User: The target is an SRPBCC domain-containing protein from Rhodococcus.

Target sequence: MSDVLTQSITIATSPEEVWTLLTTLDAITGWYEEWDEIEHISSVESLKMDFTFRLKNHSKKQEVTCRVVEVDAPRRLSWNEYSDRGSGVRVSFVLAPDGAGSTVLTHSKRTIAAIDNY

Starting nanobody, numbered sequentially along the chain: QVQLQESGGGLVQAGGSLRLSCTASGRTLSILNMGWFRQAPGKEREFVATVFLYGGSTDYADSVKGRFTISRDNAKNTVYLQMNSLKPEDTAVYYCAAETVVIDRLRFSYDYWGQGTQVTVSS

Here is the predicted structure of the unmutated complex.
């Protein structure tokens, strides 16, 4: 486990509405610019624990399999992104009200060891 | 890229109504909110109304509250501005705007604007 990259943005709406944005599966590639296609793998239709999906970047010929590892609505959402080459990334989103009607969204990435992907 | 196309402007007598439409095309999944601004001759562009895509929250300029209503048809990627009880001071070019966000880059990506539609309210 190495450095954690943590960054924040303030969105002028409630945590519940930001949560709806983050958890609308087919909208992910709109705000998650690294990837341009999403593919469902799980038979369930919601972002819950262990939900699995695939993200693809056609320009870079890259894809990852993602598994949801934390859901605490409307405050915390995390998933692991696994590549074929073993190493992975944990992606986390934390939502906090700012006390003035806005939401501070904190986005984190950290590298995870391949063995932790299982 | 996002493209925005307005329609519904025109000439109307004071007290009348108009409905503006704005249809988004292109990479519409990145849109966080859509709304309306207006600019009268010799004045700065001013906010009119906005609607949040993923919850439906709305906001209005004080000058239009109770008279204007913003709504969205998600299936058509279209927002509407229903303008009632129009006044000559509502005369302006009305612009549709969309704000996108790129969360993994932690920035607002682009403000997209339509070309505008003229609304003229005669006394």
């Amino acid at each position: 486990m190495s450095d954690v990259l943590t960054q924040s943005i303030t969105i002028a709406t409630s945590p519940e509405e930001v949560w709806t944005l983050l958890t609308t599966l087919d909208a992910i590639t709109g705000w998650y610019e690294e990837w341009d296609e999403i593919e469902h793998i799980s038979s369930v239709e919601s972002l819950k624990m262990d939900f699995t999906f695939r993200l693809k970047n056609h320009s870079k010929k890259q894809e990852v399999t993602c598994r949801v590892v934390e859901v605490d609505a409307p405050r915390r959402l995390s998933w692991n992104e696994y590549s074929d080459r073993g190493s992975g990334v944990r992606v986390s989103f934390v939502l906090a009200p700012d006390g003035a009607g806005s939401t501070v969204l904190t986005h984190s990435k950290r590298t995870i060891a391949a063995i932790d992907n299982y | 890229q996002v493209q925005l196309q307005e329609s519904g402007g025109g000439l109307v007598q004071a007290g009348g109504s108009l409905r503006l439409s704005c249809t988004a095309s292109g990479r519409t999944l990145s849109i966080l909110n859509m709304g309306w601004f207006r600019q009268a001759p010799g004045k700065e562009r001013e906010f009119v109304a906005t609607v949040f895509l993923y919850g439906g929250s709305t906001d209005y300029a004080d000058s239009v509250k109770g008279r204007f209503t913003i709504s969205r048809d998600n299936a058509k990627n279209t927002v509407y501005l229903q303008m009632n009880s129009l006044k000559p001071e509502d005369t302006a070019v009305y612009y549709c705007a969309a704000e996108t966000v790129v969360i993994d880059r932690l920035r607002f990506s682009y403000d997209y604007w339509g070309q505008g539609t003229q609304v003229t309210v005669s006394s």

Expert: The structures and outcomes here all come from computer prediction, with no laboratory measurement behind them.

User: What happens when the nanobody gets I103Q and D104R together, both in CDR3?

Expert: Computed binding goes down sharply, and the mutant has no reliable pose. In the baseline, I103 pairs its backbone with the target's W31 and rests against W31, F93 and L105. D104 hydrogen-bonds to the backbone of target E33 and E34. Either a polar residue in that hydrophobic patch or the loss of those bonds could be responsible.

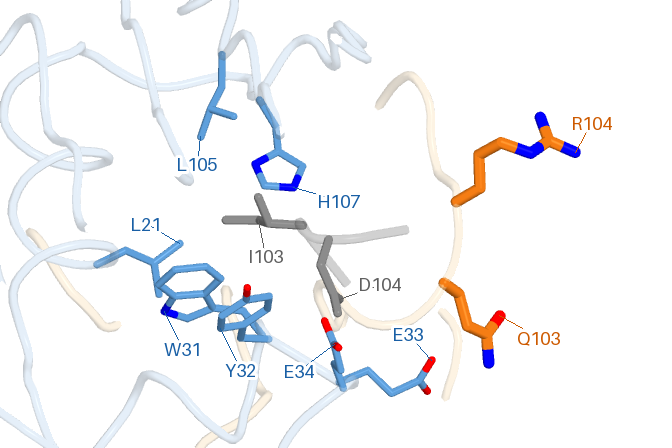
I103Q and D104R laid onto the baseline pose, with old side chains gray, new ones orange and target residues, including W31, E33 and E34, blue. The close-ups each come from a single predicted structure, whose polar contacts are dashed; some don't hold up in repeat predictions, and the text doesn't count them.

User: What about L106R, further along CDR3?

Expert: It is predicted to be harmless but no help, so the baseline stays. L106 lies against Q7 and I9 on a target strand. Arginine keeps the Q7 contact and adds a backbone hydrogen bond to it, but leaves I9, while the binder's I103 loses target F93. The gains and losses may cancel.

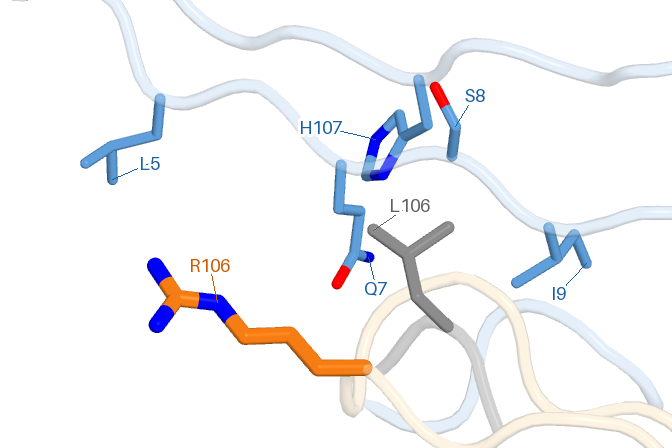
L106R beside target Q7, S8 and I9.

User: And reversing a CDR3 charge with R107D?

Expert: Computed binding stays about level, and R107 is retained. The arginine forms a salt bridge with the target's E33, whereas aspartate makes no lasting contact. That bridge seems dispensable, perhaps because exposed charges interact well with water anyway.

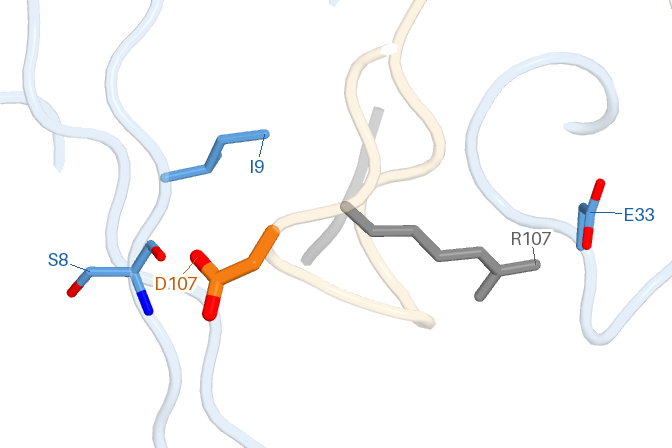
R107D with target S8, I9 and E33.

User: What does D104R do by itself?

Expert: This mutant is predicted to bind far more weakly, with no dependable pose. D104 sits near the target's negatively charged E34, so arginine might look a better match. However, aspartate also nestles against target Y32 and E33 and bonds to the backbone of that loop, a fit that arginine probably cannot copy. This mutation suffices for a drop like the double mutant's, leaving the effect of I103Q unknown.

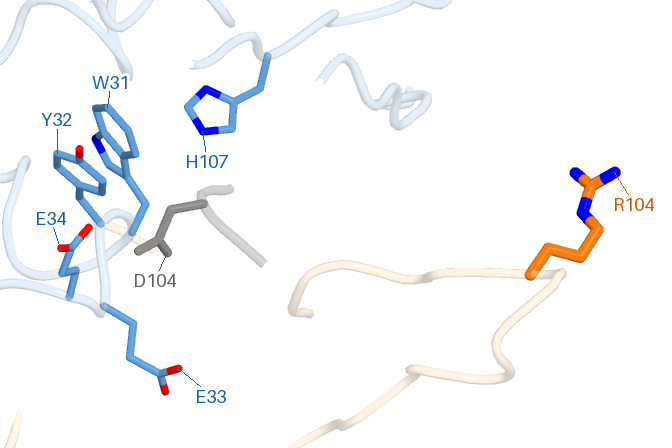
D104R laid onto the baseline pose near target Y32, E33 and E34.

User: Moving to CDR2, how does G55P fare?

Expert: It is computed to be strongly unfavorable, and no trustworthy pose emerges. G55 only grazes the target's E17, so lost contacts explain little. Glycine allows backbone angles that proline forbids, and the loop may need them to position its neighbors.

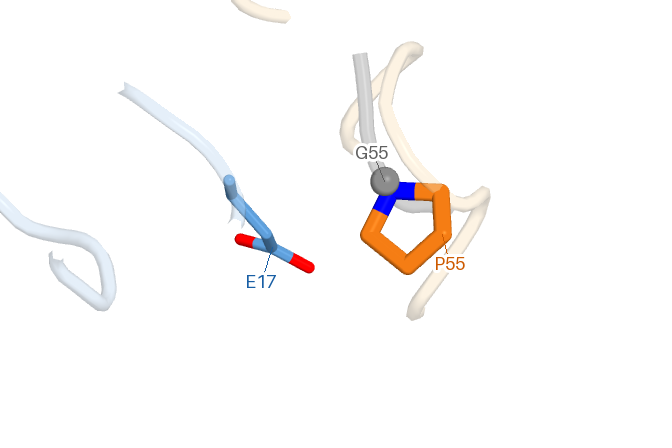
G55P next to target E17.

User: What about S57D in the same loop?

Expert: The mutant is predicted to bind more weakly, and its placement is uncertain. S57 hydrogen-bonds to E17, on a target helix, through both backbone and side chain. Aspartate removes the hydroxyl donor and would bring a negative charge up to that glutamate, a likely source of repulsion.

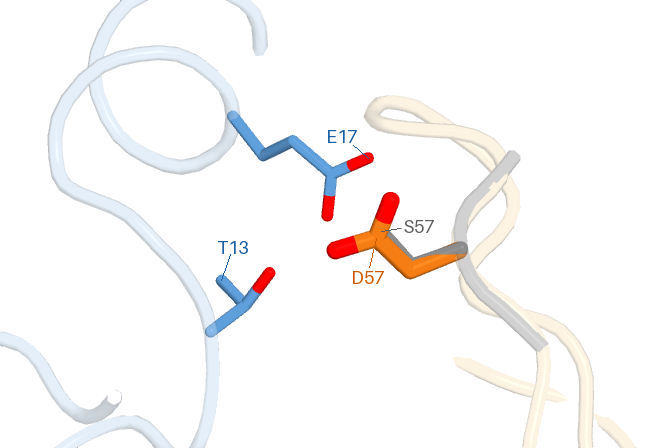
S57D laid onto the baseline pose beside target T13 and E17.

User: Back in CDR3, what does F108Y do?

Expert: The modelled interface improves, making this mutant the baseline. F108 leans on the target's I9, while tyrosine lies against I11 and A12, further along the chain. The ring still covers nonpolar surface, and its hydroxyl may suit the exposed backbone there, though the contacts give no firm reason for the gain.

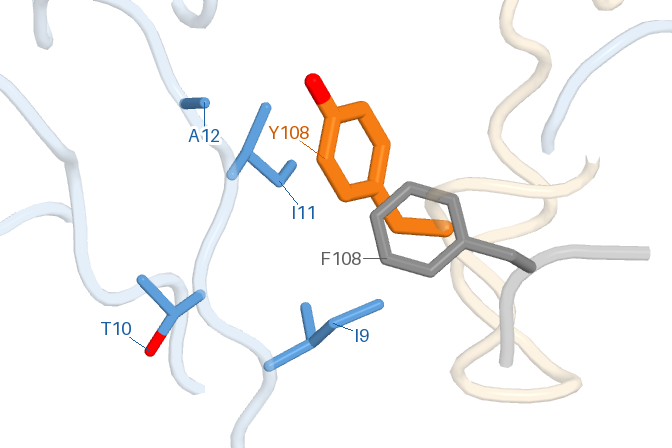
F108Y along target I9, I11 and A12.

User: And V102S, also in CDR3?

Expert: Computed binding goes up, and the mutation is carried forward. Valine merely presses against the target's E33, while serine keeps that contact and adds a hydrogen bond. The binder's R27 also comes to touch E33, and R105 loses its salt bridge to it. A small hydroxyl donor plausibly suits this carboxylate better than a hydrophobic group does.

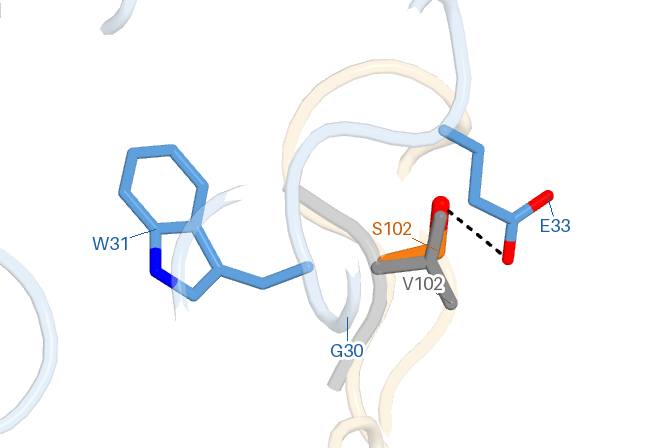
V102S with target G30, W31 and E33.

User: How does L29N in CDR1 turn out?

Expert: It is computed to be favorable and joins the baseline. Leucine only brushes target D26, A27, T29 and G30, in a short helix. Asparagine hydrogen-bonds to T29 and to the backbone of D26, so its amide appears to use polar groups that leucine cannot. Elsewhere, the binder's S30 settles against target G30, and F52 trades target A12 for E17.

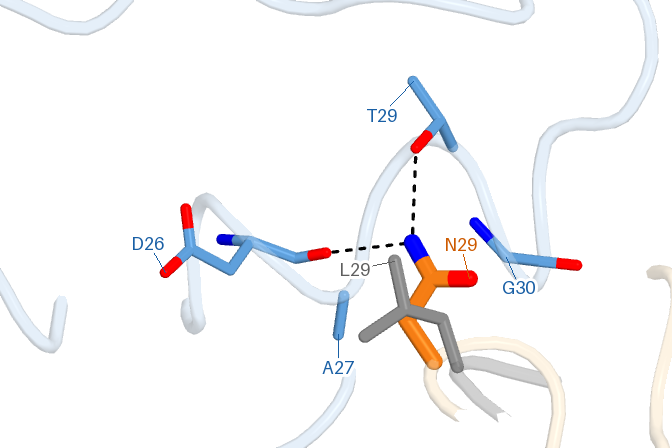
L29N beside target D26, A27, T29 and G30.

User: What if that position then becomes glycine, N29G?

Expert: The modelled interface deteriorates, so N29 stays. The hydrogen bonds to target D26 and T29 vanish, leaving only faint contact with L21, A27, G30 and W31. This suggests that asparagine contributes through its own bonds, beyond simply removing leucine's bulk.

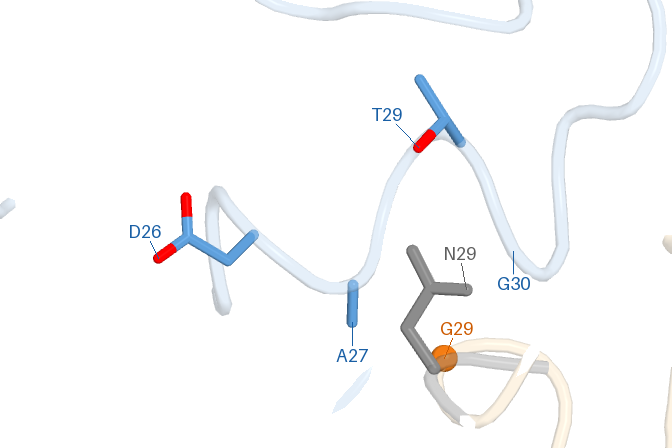
N29G near target D26, T29 and G30.

User: What about removing a CDR3 side chain with L106G?

Expert: Computed binding is essentially unchanged, and the baseline keeps leucine. Packing against the target's Q7 gives way to a backbone hydrogen bond with it. The binder's G55 also gains a backbone bond to target E17, while Y108 loses touch with target I9. With both arginine and glycine tolerated, this side chain seems to matter little.

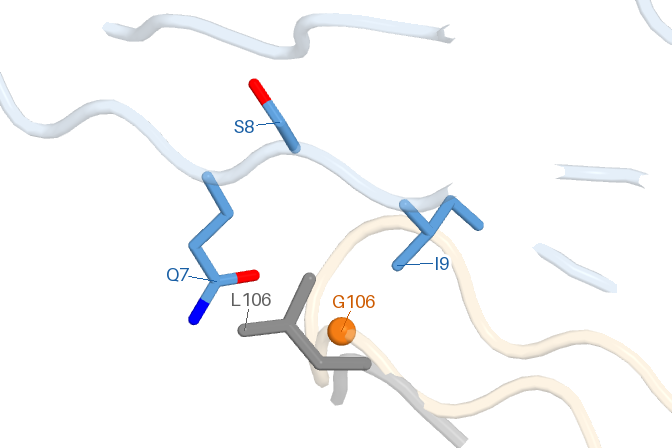
L106G alongside target Q7, S8 and I9.

User: How does a neutral amide do at binder position 104, D104Q?

Expert: It is predicted to be very harmful. Glutamine touches the target's E34 and bonds to its backbone, but lacks aspartate's bond to the E33 backbone and its packing on Y32 and E33. The binder's R27 and R105 gain salt bridges to E33 as R107 loses its own. Relieving the charge clash with E34 apparently cannot make up for a poorer fit.

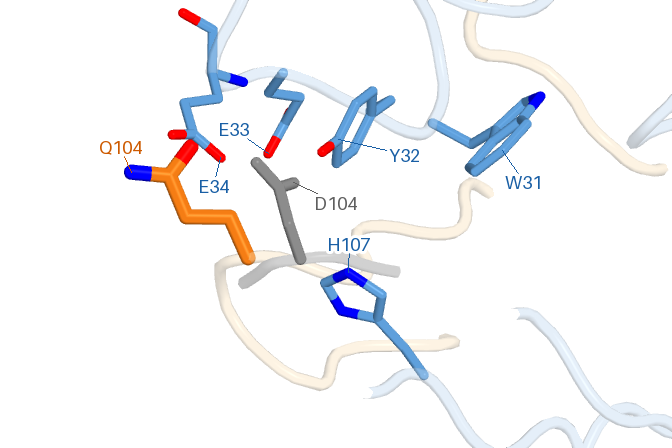
D104Q at the target loop of Y32, E33 and E34.

User: And D104H?

Expert: The modelled interface deteriorates greatly. Histidine makes a hydrogen bond to target E34, but aspartate's hold on the loop backbone and its contact with Y32 are gone. The binder's S102 and R105 also stop packing against target E33. The ring may be too bulky to sit as aspartate does.

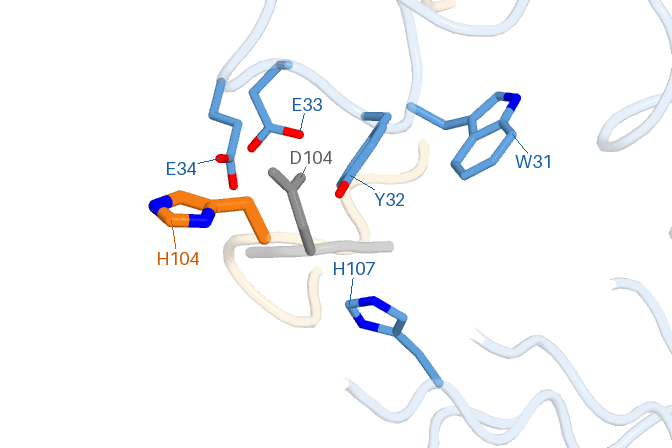
D104H with target Y32, E33 and E34.

User: What about threonine there, D104T?

Expert: Computed binding goes down, though less than with arginine, glutamine or histidine, and D104 stays. Threonine touches target Y32 and H107 and hydrogen-bonds to E34, while the binder's R27 and R105 gain salt bridges to E33. Its small size may limit the damage, but it does not reproduce aspartate's bonds to the backbone of both E33 and E34.

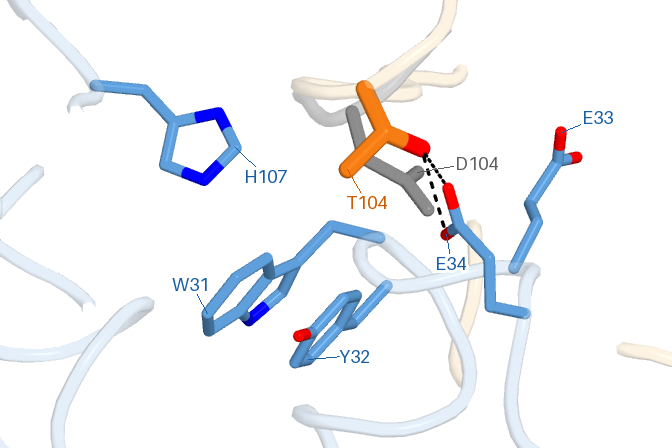
D104T among target Y32, E33, E34 and H107.

User: What happens with L32A in CDR1 and V101L in CDR3 together?

Expert: This mutant is predicted to bind more tightly and becomes the baseline. L32 rests on the target's L21, which alanine scarcely reaches. Meanwhile, V101 only skims the hydrophobic surface, whereas leucine packs against target I11 and L21. The binder's F52 also gains I11, and Y108 loses a hydrogen bond to the target's A12 backbone. Alanine may make room for the larger L101, but neither mutation can be credited alone.

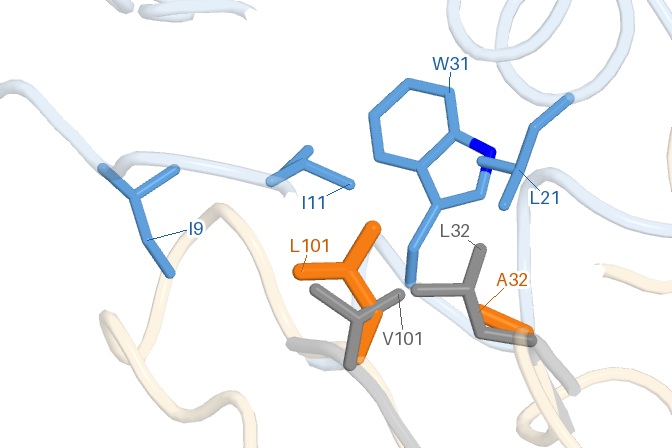
L32A and V101L near target I9, I11, L21 and W31.

User: How about F52I with Y54F in CDR2?

Expert: The pair is computed to be unfavorable and is dropped. F52 covers target I11, T13 and E17, while isoleucine makes only glancing contact with T13 and E17. Y54 lies across target T20, L21, T24 and A27, but phenylalanine shifts to T13, E17 and L21. The binder's G56 also loses its backbone bond to E17. This mutant alone cannot show which mutation is responsible.

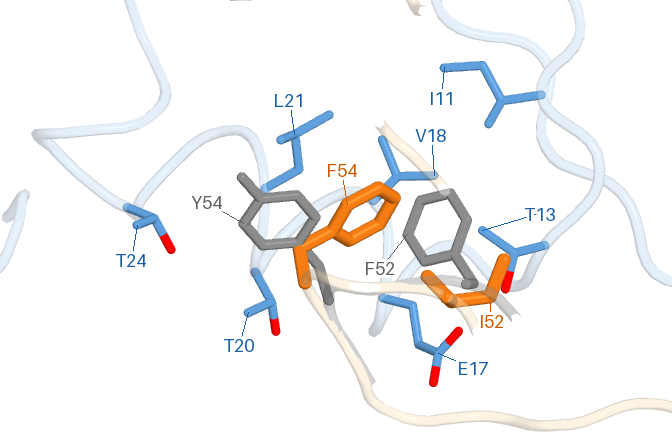
F52I and Y54F with target T13, E17, T20, L21 and T24.

User: What does reverting binder position 108 with Y108F do?

Expert: It is predicted to be neutral, so tyrosine remains. Both rings lie against target I9 and I11, with some contacts reshuffled elsewhere, mainly around E33. The hydroxyl's earlier advantage does not show in this baseline, possibly because its bond to the target's A12 backbone is already gone.

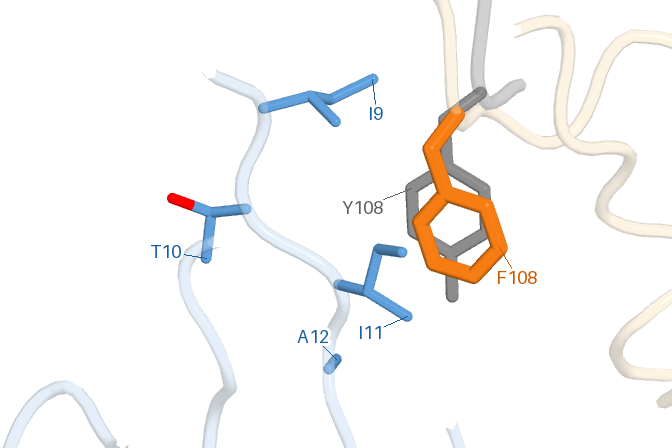
Y108F beside target I9, I11 and A12.

User: And F52I on its own?

Expert: Computed binding goes down, and F52 is kept. Isoleucine again loses target I11 and hardly reaches T13 and E17. The binder's G56 loses its bond to target E17 and L101 slips off L21, although Y108 regains the A12 backbone. The broad ring probably fills this space and steadies its neighbors. F52I is thus enough for a loss, while Y54F alone remains untested.

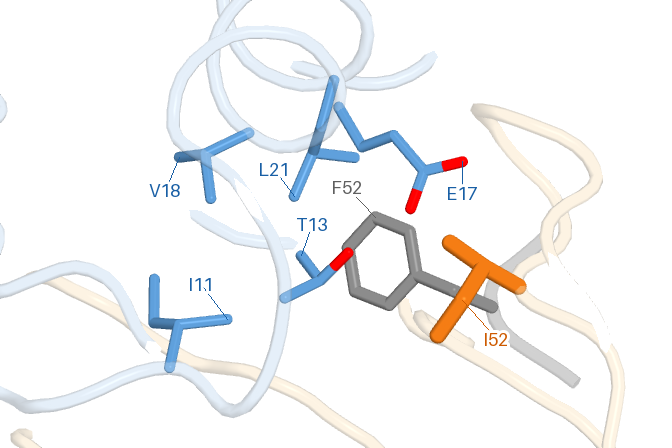
F52I near target I11, T13 and E17.

User: Which design is best overall?

Expert: It is the baseline carrying L29N, L32A, V101L, V102S and F108Y. It is predicted to bind far more tightly than the starting nanobody, with a confidently modelled interface.

Final sequence: QVQLQESGGGLVQAGGSLRLSCTASGRTNSIANMGWFRQAPGKEREFVATVFLYGGSTDYADSVKGRFTISRDNAKNTVYLQMNSLKPEDTAVYYCAAETLSIDRLRYSYDYWGQGTQVTVSS

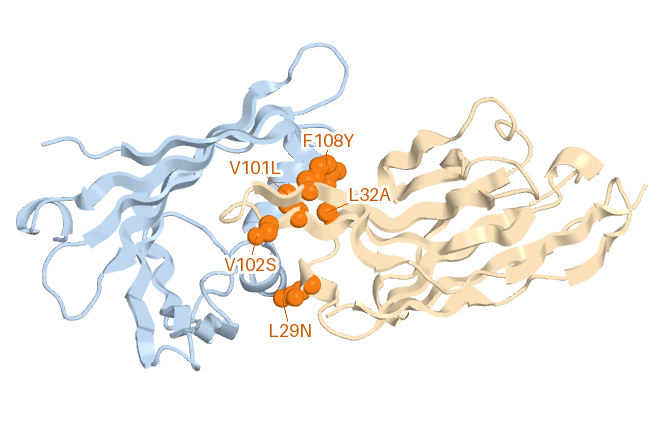
The whole final complex, with the target pale blue, the binder pale orange and side chains that differ from the start as orange spheres.

User: What does this target want from a binder?

Expert: The predictions favor nonpolar cover for the target's I9, I11 and L21, ringed by well-placed hydrogen bonds. On the binder, that means phenylalanine at 52, an aromatic ring at 108, and leucine at 101 paired with alanine at 32. Y54 lies on the target helix around L21, and I103 fills the patch at target W31, F93 and L105, though neither is tested alone.

Among polar groups, the predictions favor short side chains. The most sensitive position tested is the binder's D104, which holds the backbone of target E33 and E34. Asparagine at 29 suits target D26 and T29, serine at 57 suits E17, and serine at 102 suits E33. Binder positions 106 and 107 tolerate the changes tried.

They argue against replacing D104, especially with something larger, and against proline at 55, aspartate at 57, isoleucine at 52 and glycine at 29. Around the target's E33 and E34, a close fit to the backbone appears to count for more than matching charges.